# Designing a minibinder for a colicin D immunity protein domain

The starting design was a 71-residue minibinder with an arginine-rich N-terminal loop followed by three helices. It sat against a colicin D immunity protein domain-containing protein from a Gammaproteobacteria bacterium, with the loop and first helix on an acidic surface and the third helix across nonpolar and acidic side chains. All structures and binding outcomes here came from prediction, and none was measured.

Target sequence: MITINLRESLIDLLRIIASVDEQLNYEKRVPIENVLDELICGWFDDLYNPNTTLFETAFNSQERRELDRFNYFFEKYVESIPDSPKLIDLQTSDEWKKIQSLANDTINKCGWDE

Starting design: MRRRRRSGRRRKYRERLDKIVDEIIEEARKLSGGNEETLVLSIFSYIYRKFPNLPPLYHTRLLIRAVFKIQ

The two are predicted to dock like this:
């Protein structure tokens, strides 16, 4: 039996987006060329699939509304950030700071702050 | 919708990740002996053996991509 843990994976991704320290740790542990590109691909291409049964099983209605809200603003704000920035430059970006704050708000509203 | 298509401007990175996933599928087919009924299990097993130190998040991303590709 193979279980895809979408719930924990998406929450973990959101925690990385919300935290400077988690982004630094992710850069050290994963063989990636760029943290922002990895987070964008992980969210938009891989894990955030709201119209799938897997997603609707993983998250309740309130959680899905909060994730949809985060997705809207993530997509909007990330558009202004240059491609493939160095992590230190990304972390000084006003748009990235807004995205980090929104991720943290989503975590808190859904009770995922542990 | 248009925002999701514009996310494709990271196309070079996605192509690299897709290449990694293609290699995973190819090796998993060898492990399953061409048996389509065990292919997904072989993909899962290969990912955990090849990338044992990566976060579970990364394993989930690779598995989802691979499963969609073998559909």
């Amino acid at each position: 039996m193979i279980t895809i843990n979408l719930r924990e994976s998406l929450i973990d991704l959101l925690r990385i987006i919300a935290s400077v320290d988690e982004q630094l740790n992710y850069e050290k542990r994963v063989p990636i060329e760029n943290v922002l590109d990895e987070l964008i691909c992980g969210w938009f291409d891989d894990l955030y699939n709201p119209n799938t049964t897997l997603f609707e099983t993983a998250f309740n209605s309130q959680e899905r509304r909060e994730l949809d809200r985060f997705n809207y603003f993530f997509e909007k704000y990330v558009e202004s950030i240059p491609d493939s920035p160095k992590l230190i430059d990304l972390q000084t970006s006003d748009e990235w700071k807004k995205i980090q704050s929104l991720a943290n708000d989503t975590i808190n509203k859904c009770g995922w702050d542990e | 919708m248009r925002r999701r298509r514009r996310s494709g401007r990271r196309r070079k990175y996605r192509e690299r990740l897709d290449k990694i996933v293609d290699e995973i599928i190819e090796e998993a087919r060898k492990l399953s002996g061409g048996n389509e009924e065990t292919l997904v299990l072989s993909i899962f097993s290969y990912i955990y053996r090849k990338f044992p130190n990566l976060p579970p998040l990364y394993h989930t991303r690779l598995l989802i991509r691979a499963v969609f590709k073998i559909q």

Binder Arg6, Arg9, Arg14, Arg61 and Arg65 formed salt bridges with target carboxylates. The binder's second helix rested on target Ile2, and the loop after it lay on target Val30 and Pro31. Each variant was made from, and compared with, the best design up to that point, called the baseline. All mutations were in the binder.

## The second helix and the N-terminal loop

The first mutation, p.Phe44Gln, left predicted binding essentially unchanged. The phenylalanine in the binder's second helix had packed against target Ile2, which glutamine only grazed. New contacts from binder Arg2 and Arg6 to target Glu75 may have compensated. The baseline stayed as it was.

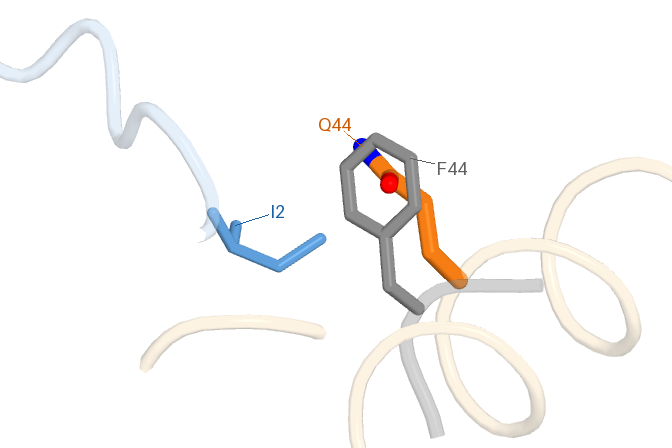
The p.Phe44Gln mutation beside target Ile2, with the old side chain gray, the new one orange and the target blue. Dashes in these pictures mark polar contacts in a single prediction; the discussion ignores those that don't recur across predictions.

Together, p.Arg6Phe and p.Arg10Phe gave a large predicted gain. In the N-terminal loop, Arg6 had paired with target Glu79 and Arg10 had touched target Ile40. Phe6 now packed on target Ile40, Phe44, Glu75 and Val78, and Phe10 on Asp37, Ile40 and Cys41, while binder Arg5 gained a salt bridge to target Glu75. The rings probably buried a nonpolar patch that arginine had covered poorly, though their shares could not be separated. This variant became the baseline.

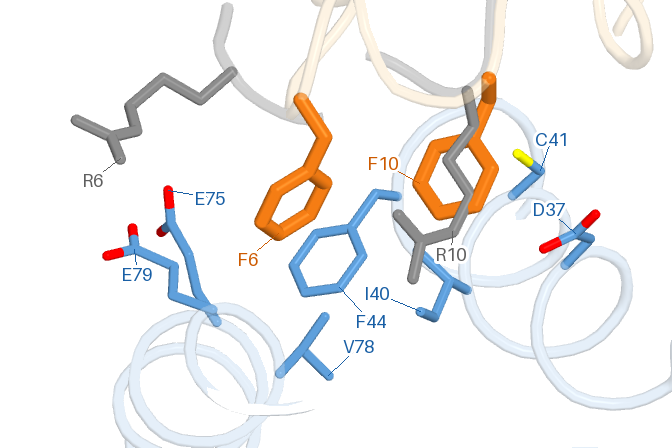
The p.Arg6Phe and p.Arg10Phe mutations with target Asp37, Ile40, Cys41, Phe44, Glu75, Val78 and Glu79.

Combining p.Phe10Lys with p.Arg65Thr was computed to be strongly unfavorable, and no reliable binding arrangement emerged. The variant gave up both the ring on target Ile40 and Cys41 and the third helix's salt bridges to target Asp45 and Asp46. Either could have been decisive, and neither mutation was kept.

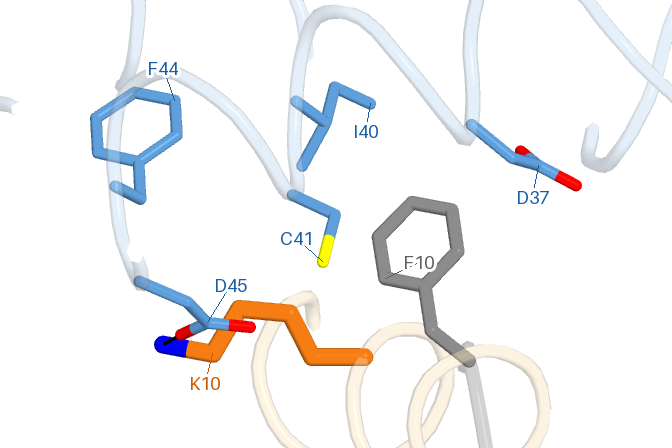
The p.Phe10Lys mutation with target Asp37, Ile40, Cys41, Phe44 and Asp45.

## The central acidic surface and its nonpolar borders

The variant carrying p.Arg4His and p.Arg61His was predicted to bind worse and was dropped. Binder Arg4 had only brushed target Asp45, and His4 made no lasting contact. In the third helix, His61 still packed on target Gly42, Asp46 and Leu47 and hydrogen-bonded to Asp46, but the salt bridges to Glu38 and Asp46 disappeared. A shorter, mostly neutral side chain probably served this acidic site less well.

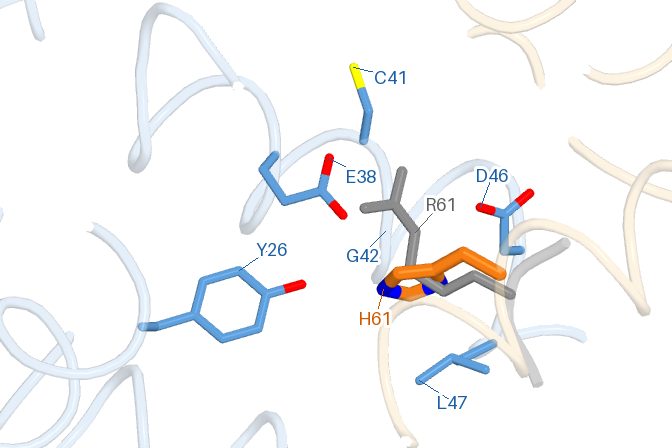
The p.Arg61His mutation with target Glu38, Gly42, Asp46 and Leu47.

A predicted gain followed p.Phe10Trp with p.Val40Ala. Trp10 retained the packing on target Asp37, Ile40 and Cys41, reached Asp83 and added a hydrogen bond to Asp37. An indole offers both a broad face and an NH donor, which suits a nonpolar patch edged with carboxylates. Binder position 40 hardly met target Ile2 before or after, so tryptophan seemed the likelier contributor. Both mutations entered the baseline.

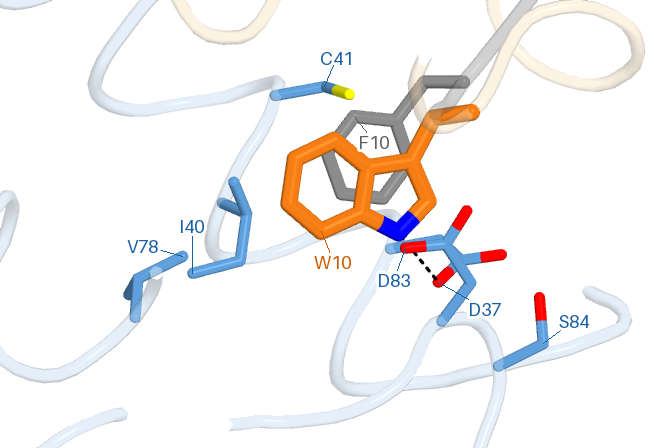
The p.Phe10Trp mutation with target Asp37, Ile40, Cys41 and Asp83.

The pair p.Arg5Asn and p.Leu57Ser brought a predicted loss and was discarded. Asn5 lost the arginine's packing on target Phe44 and its salt bridge to Glu75, and neighboring binder Phe6 left both residues. In the third helix, Ser57 stayed against target Ser9 and Leu13 and added hydrogen bonding to Asp12. That apparently did not offset the loosened loop, the smaller nonpolar surface, or both.

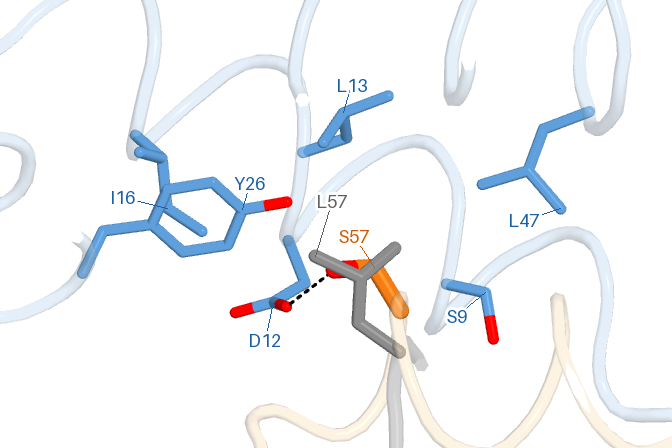
The p.Leu57Ser mutation with target Ser9, Asp12 and Leu13.

On its own, p.Leu41Ser made no appreciable difference to predicted binding, and the baseline stood. Serine withdrew almost entirely from target Ile2, where the leucine had packed. As with the earlier glutamine at position 44, this suggested that individual second-helix contacts contributed little.

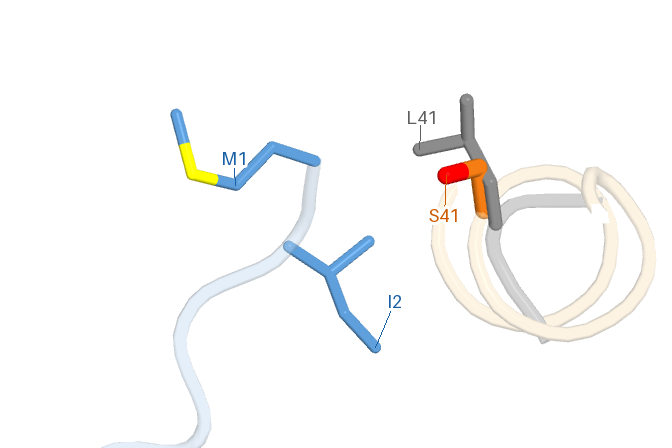
The p.Leu41Ser mutation with target Met1 and Ile2.

With p.Arg5His and p.Phe44Tyr, the binder was predicted to bind much worse. Tyr44 preserved the packing on target Ile2, whereas His5 held neither target Phe44 nor Glu75. Binder Trp10, Leu54 and Tyr58 also shed contacts. Since position 44 had tolerated glutamine, removal of the arginine was the more plausible cause. The baseline was retained.

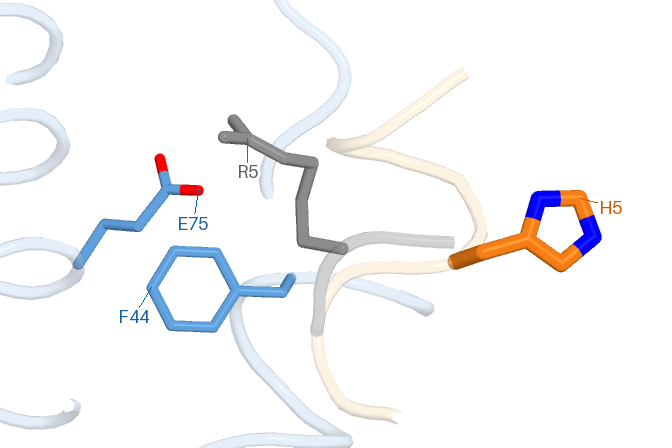
The p.Arg5His mutation with target Phe44 and Glu75.

## The two binder loops and the neighboring helices

Introducing p.Arg5Leu and p.Leu54Ser produced a large predicted loss, so neither was adopted. Leu5 found no stable partner in place of target Phe44 and Glu75, suggesting that nonpolar bulk could not substitute for arginine. In the loop before the third helix, Ser54 traded packing on target Val30 and Pro31 for a hydrogen bond to the Arg29 backbone, probably a poor exchange on so nonpolar a surface.

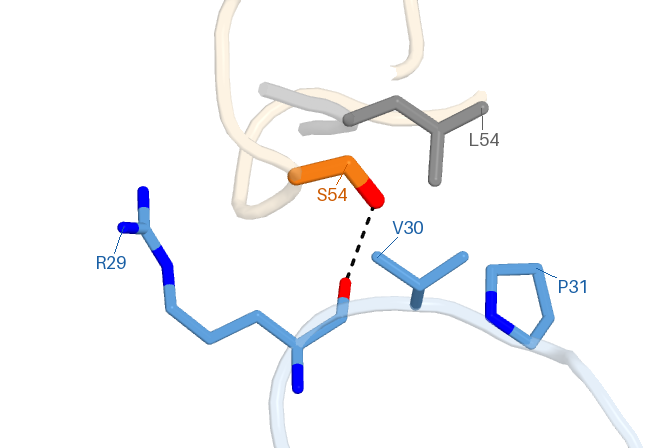
The p.Leu54Ser mutation with target Arg29, Val30 and Pro31.

The combination of p.Arg4Ile and p.Tyr13Trp was computed to be highly unfavorable and was set aside. Ile4 lost the arginine's contact with target Asp45. In the first helix, Tyr13 had hydrogen-bonded to target Glu38 and packed on Cys41, but Trp13 lay toward Ile32, Glu33 and Asp37. It formed a hydrogen bond to Asp37 while binder Trp10 lost its own, so the two indoles may have competed.

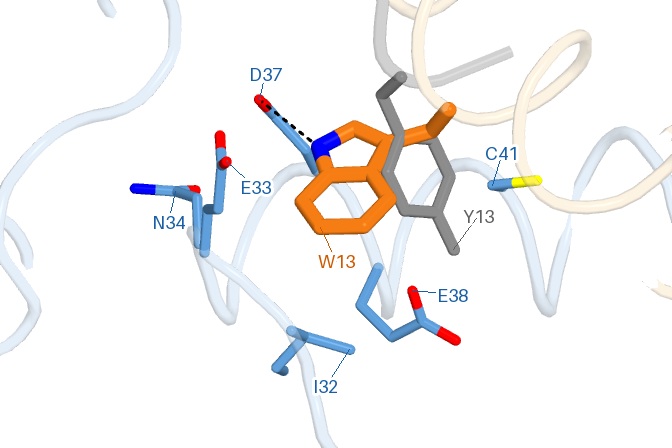
The p.Tyr13Trp mutation with target Ile32, Glu33, Asp37, Glu38 and Cys41.

For p.Arg5Glu with p.Arg65Ala, the predicted loss was large, and the binder could not be placed with confidence. Glu5 put a negative charge where arginine had paired with target Glu75, and Ala65 could not bridge to target Asp45 and Asp46. Repulsion and lost attraction may both have mattered. The baseline remained.

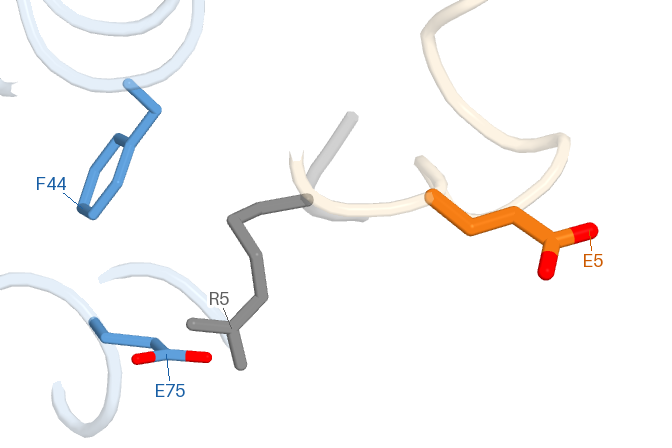
The p.Arg5Glu mutation, overlaid on the earlier design's pose, with target Phe44 and Glu75.

The variant with p.Phe6Leu and p.Tyr58Phe was predicted to bind far worse and went no further. Leu6 did not hold the ring's place on target Phe44, Glu75 and Val78, and binder Arg5 lost its contacts too. In the third helix, Phe58 still packed on target Val30 and Glu38 but lacked the hydroxyl that had bonded to Glu38. Two chemically modest changes had thus disturbed separate parts of the interface.

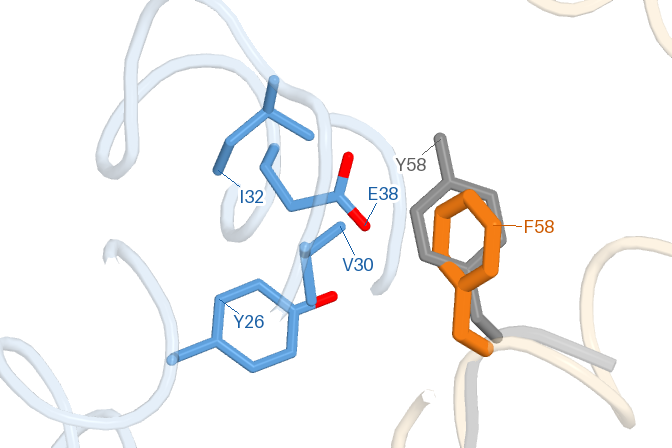
The p.Tyr58Phe mutation with target Tyr26, Val30, Ile32 and Glu38.

## Around target residues 26 to 38

The single mutation p.Leu54Tyr was computed to be favorable and joined the baseline. Tyrosine kept the packing on target Val30 and Pro31 and extended it to Ile32. Binder Asn53 also gained a backbone hydrogen bond to target Arg29, and binder Tyr13 reached target Glu33. The longer side chain appeared to seat the whole loop more fully.

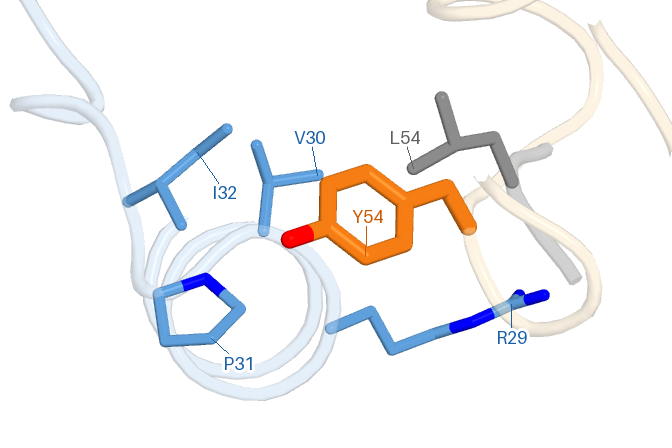
The p.Leu54Tyr mutation with target Arg29, Val30, Pro31 and Ile32.

Next door, p.Asn53Asp caused a large predicted loss and was not retained. The backbone hydrogen bond to target Arg29 vanished, binder Tyr54 left target Ile32, and binder Tyr58 left target Glu38. Aspartate formed no salt bridge with Arg29. Its charge may have unsettled the loop or been unwelcome near a largely acidic target.

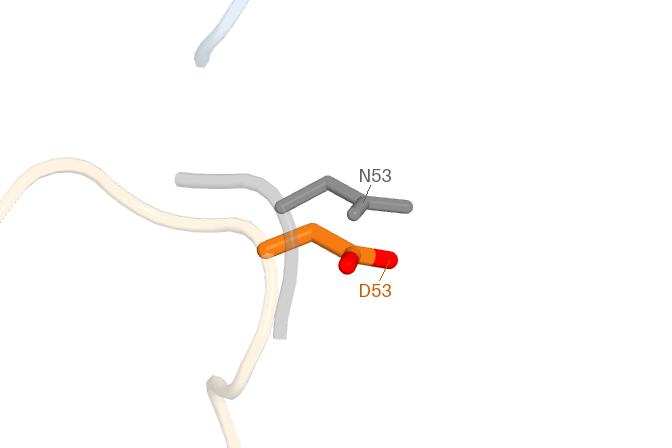
The p.Asn53Asp mutation, with no target residue near enough to be shown.

Pairing p.Tyr13Lys with p.Tyr54Leu was strongly unfavorable in the computation, leaving the baseline in place. Lys13 made a salt bridge to target Asp37 but abandoned Glu33, Glu38 and Cys41, and binder Trp10 lost its hydrogen bond to Asp37. Leu54 no longer reached target Ile32, undoing the previous gain. The new ion pair apparently could not make up for the missing rings.

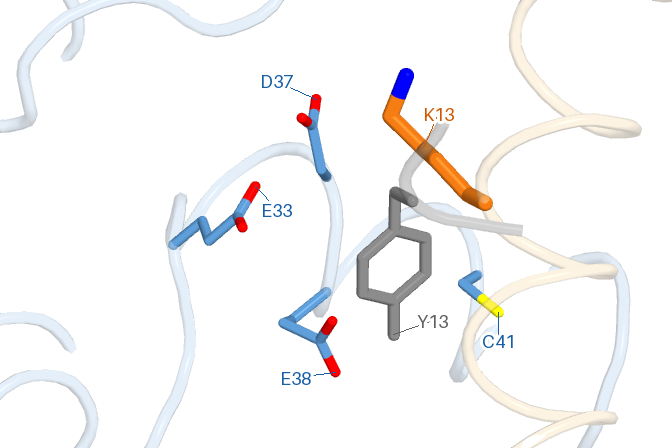
The p.Tyr13Lys mutation with target Glu33, Asp37, Glu38 and Cys41.

After p.Arg9Glu and p.Tyr13Phe, the design was predicted to bind much worse, and both were rejected. Arg9 had bonded to the target Ile81 backbone and paired with Asp83, which glutamate would be expected to repel, and Glu9 made no persistent contact. Phe13 stayed on target Glu38 and Cys41 but lost the hydrogen bond. The binder also shifted position, pulling its Phe6 off target Phe44 and Glu75.

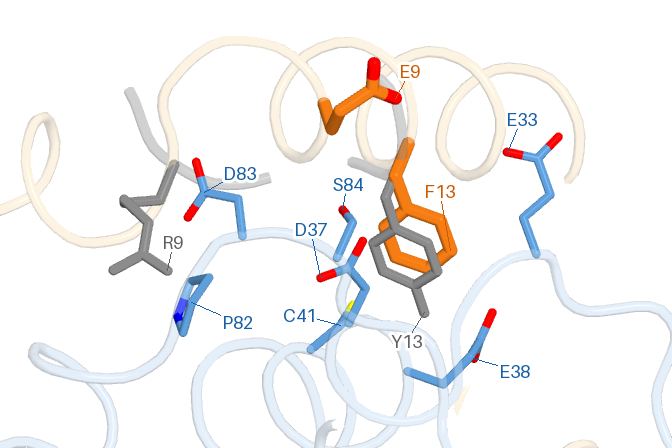
The p.Tyr13Phe and p.Arg9Glu mutations with target Glu33, Asp37, Glu38, Cys41, Pro82, Asp83 and Ser84.

A large predicted loss accompanied p.Arg16Leu with p.Pro55Leu, which were not carried forward. In the first helix, Leu16 forfeited a salt bridge to target Glu33. Leu55 touched target Tyr26, Arg29 and Val30 just as proline had, though it may have left the loop less rigid. Farther away, binder Arg5 disengaged from target Glu75.

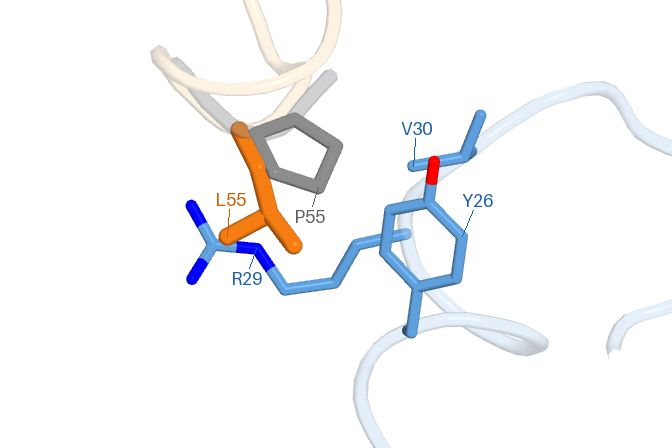
The p.Pro55Leu mutation with target Tyr26, Arg29 and Val30.

The mutation p.Tyr54Phe was computed to be strongly unfavorable, and tyrosine stayed. Phe54 held only target Pro31, losing Val30 and Ile32, while binder Asn53 lost its bond to target Arg29 and binder Pro55 left target Tyr26. The hydroxyl evidently mattered in the model, but no hydrogen bond had been assigned to it, so the contacts did not fully explain why.

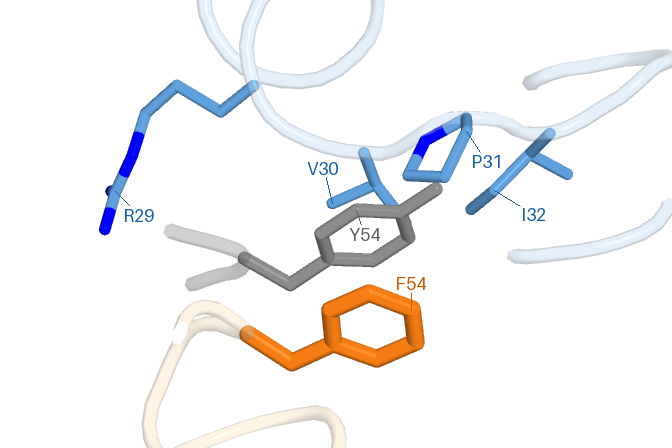
The p.Tyr54Phe mutation with target Arg29, Val30, Pro31 and Ile32.

## What the target asks of a binder

The best design carried p.Arg6Phe, p.Arg10Trp, p.Val40Ala and p.Leu54Tyr. It had a confidently modelled interface and was predicted to bind far better than the starting design.

Final design: MRRRRFSGRWRKYRERLDKIVDEIIEEARKLSGGNEETLALSIFSYIYRKFPNYPPLYHTRLLIRAVFKIQ

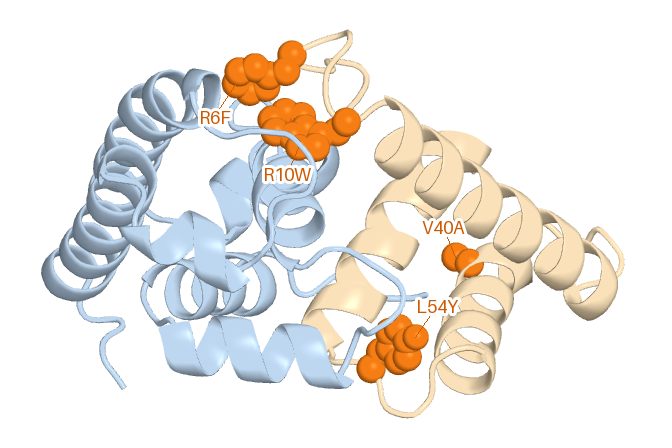
The whole final complex, with the target pale blue, the binder pale orange and the side chains that differ from the start as orange spheres.

The predictions favored aromatic rings on the target's nonpolar patches: binder Phe6 on target Phe44 and Val78, Trp10 on Ile40 and Cys41, and Tyr54 on Val30, Pro31 and Ile32. Binder Tyr13 combined packing with a hydrogen bond to target Glu38. Around these rings, the predictions favored binder arginines facing target carboxylates: Arg5 to Glu75, Arg9 to Asp83, Arg16 to Glu33, Arg61 to Glu38 and Asp46, and Arg65 to Asp45 and Asp46. Most of these assignments rested on paired mutations and were less certain than those for positions 53 and 54.

Binder positions 41 and 44, near target Ile2, tolerated polar replacements. Elsewhere, the predictions argued against acidic residues at binder positions 5, 9 and 53, against removing the interface arginines, and against treating aromatics as interchangeable, above all phenylalanine for tyrosine at position 54.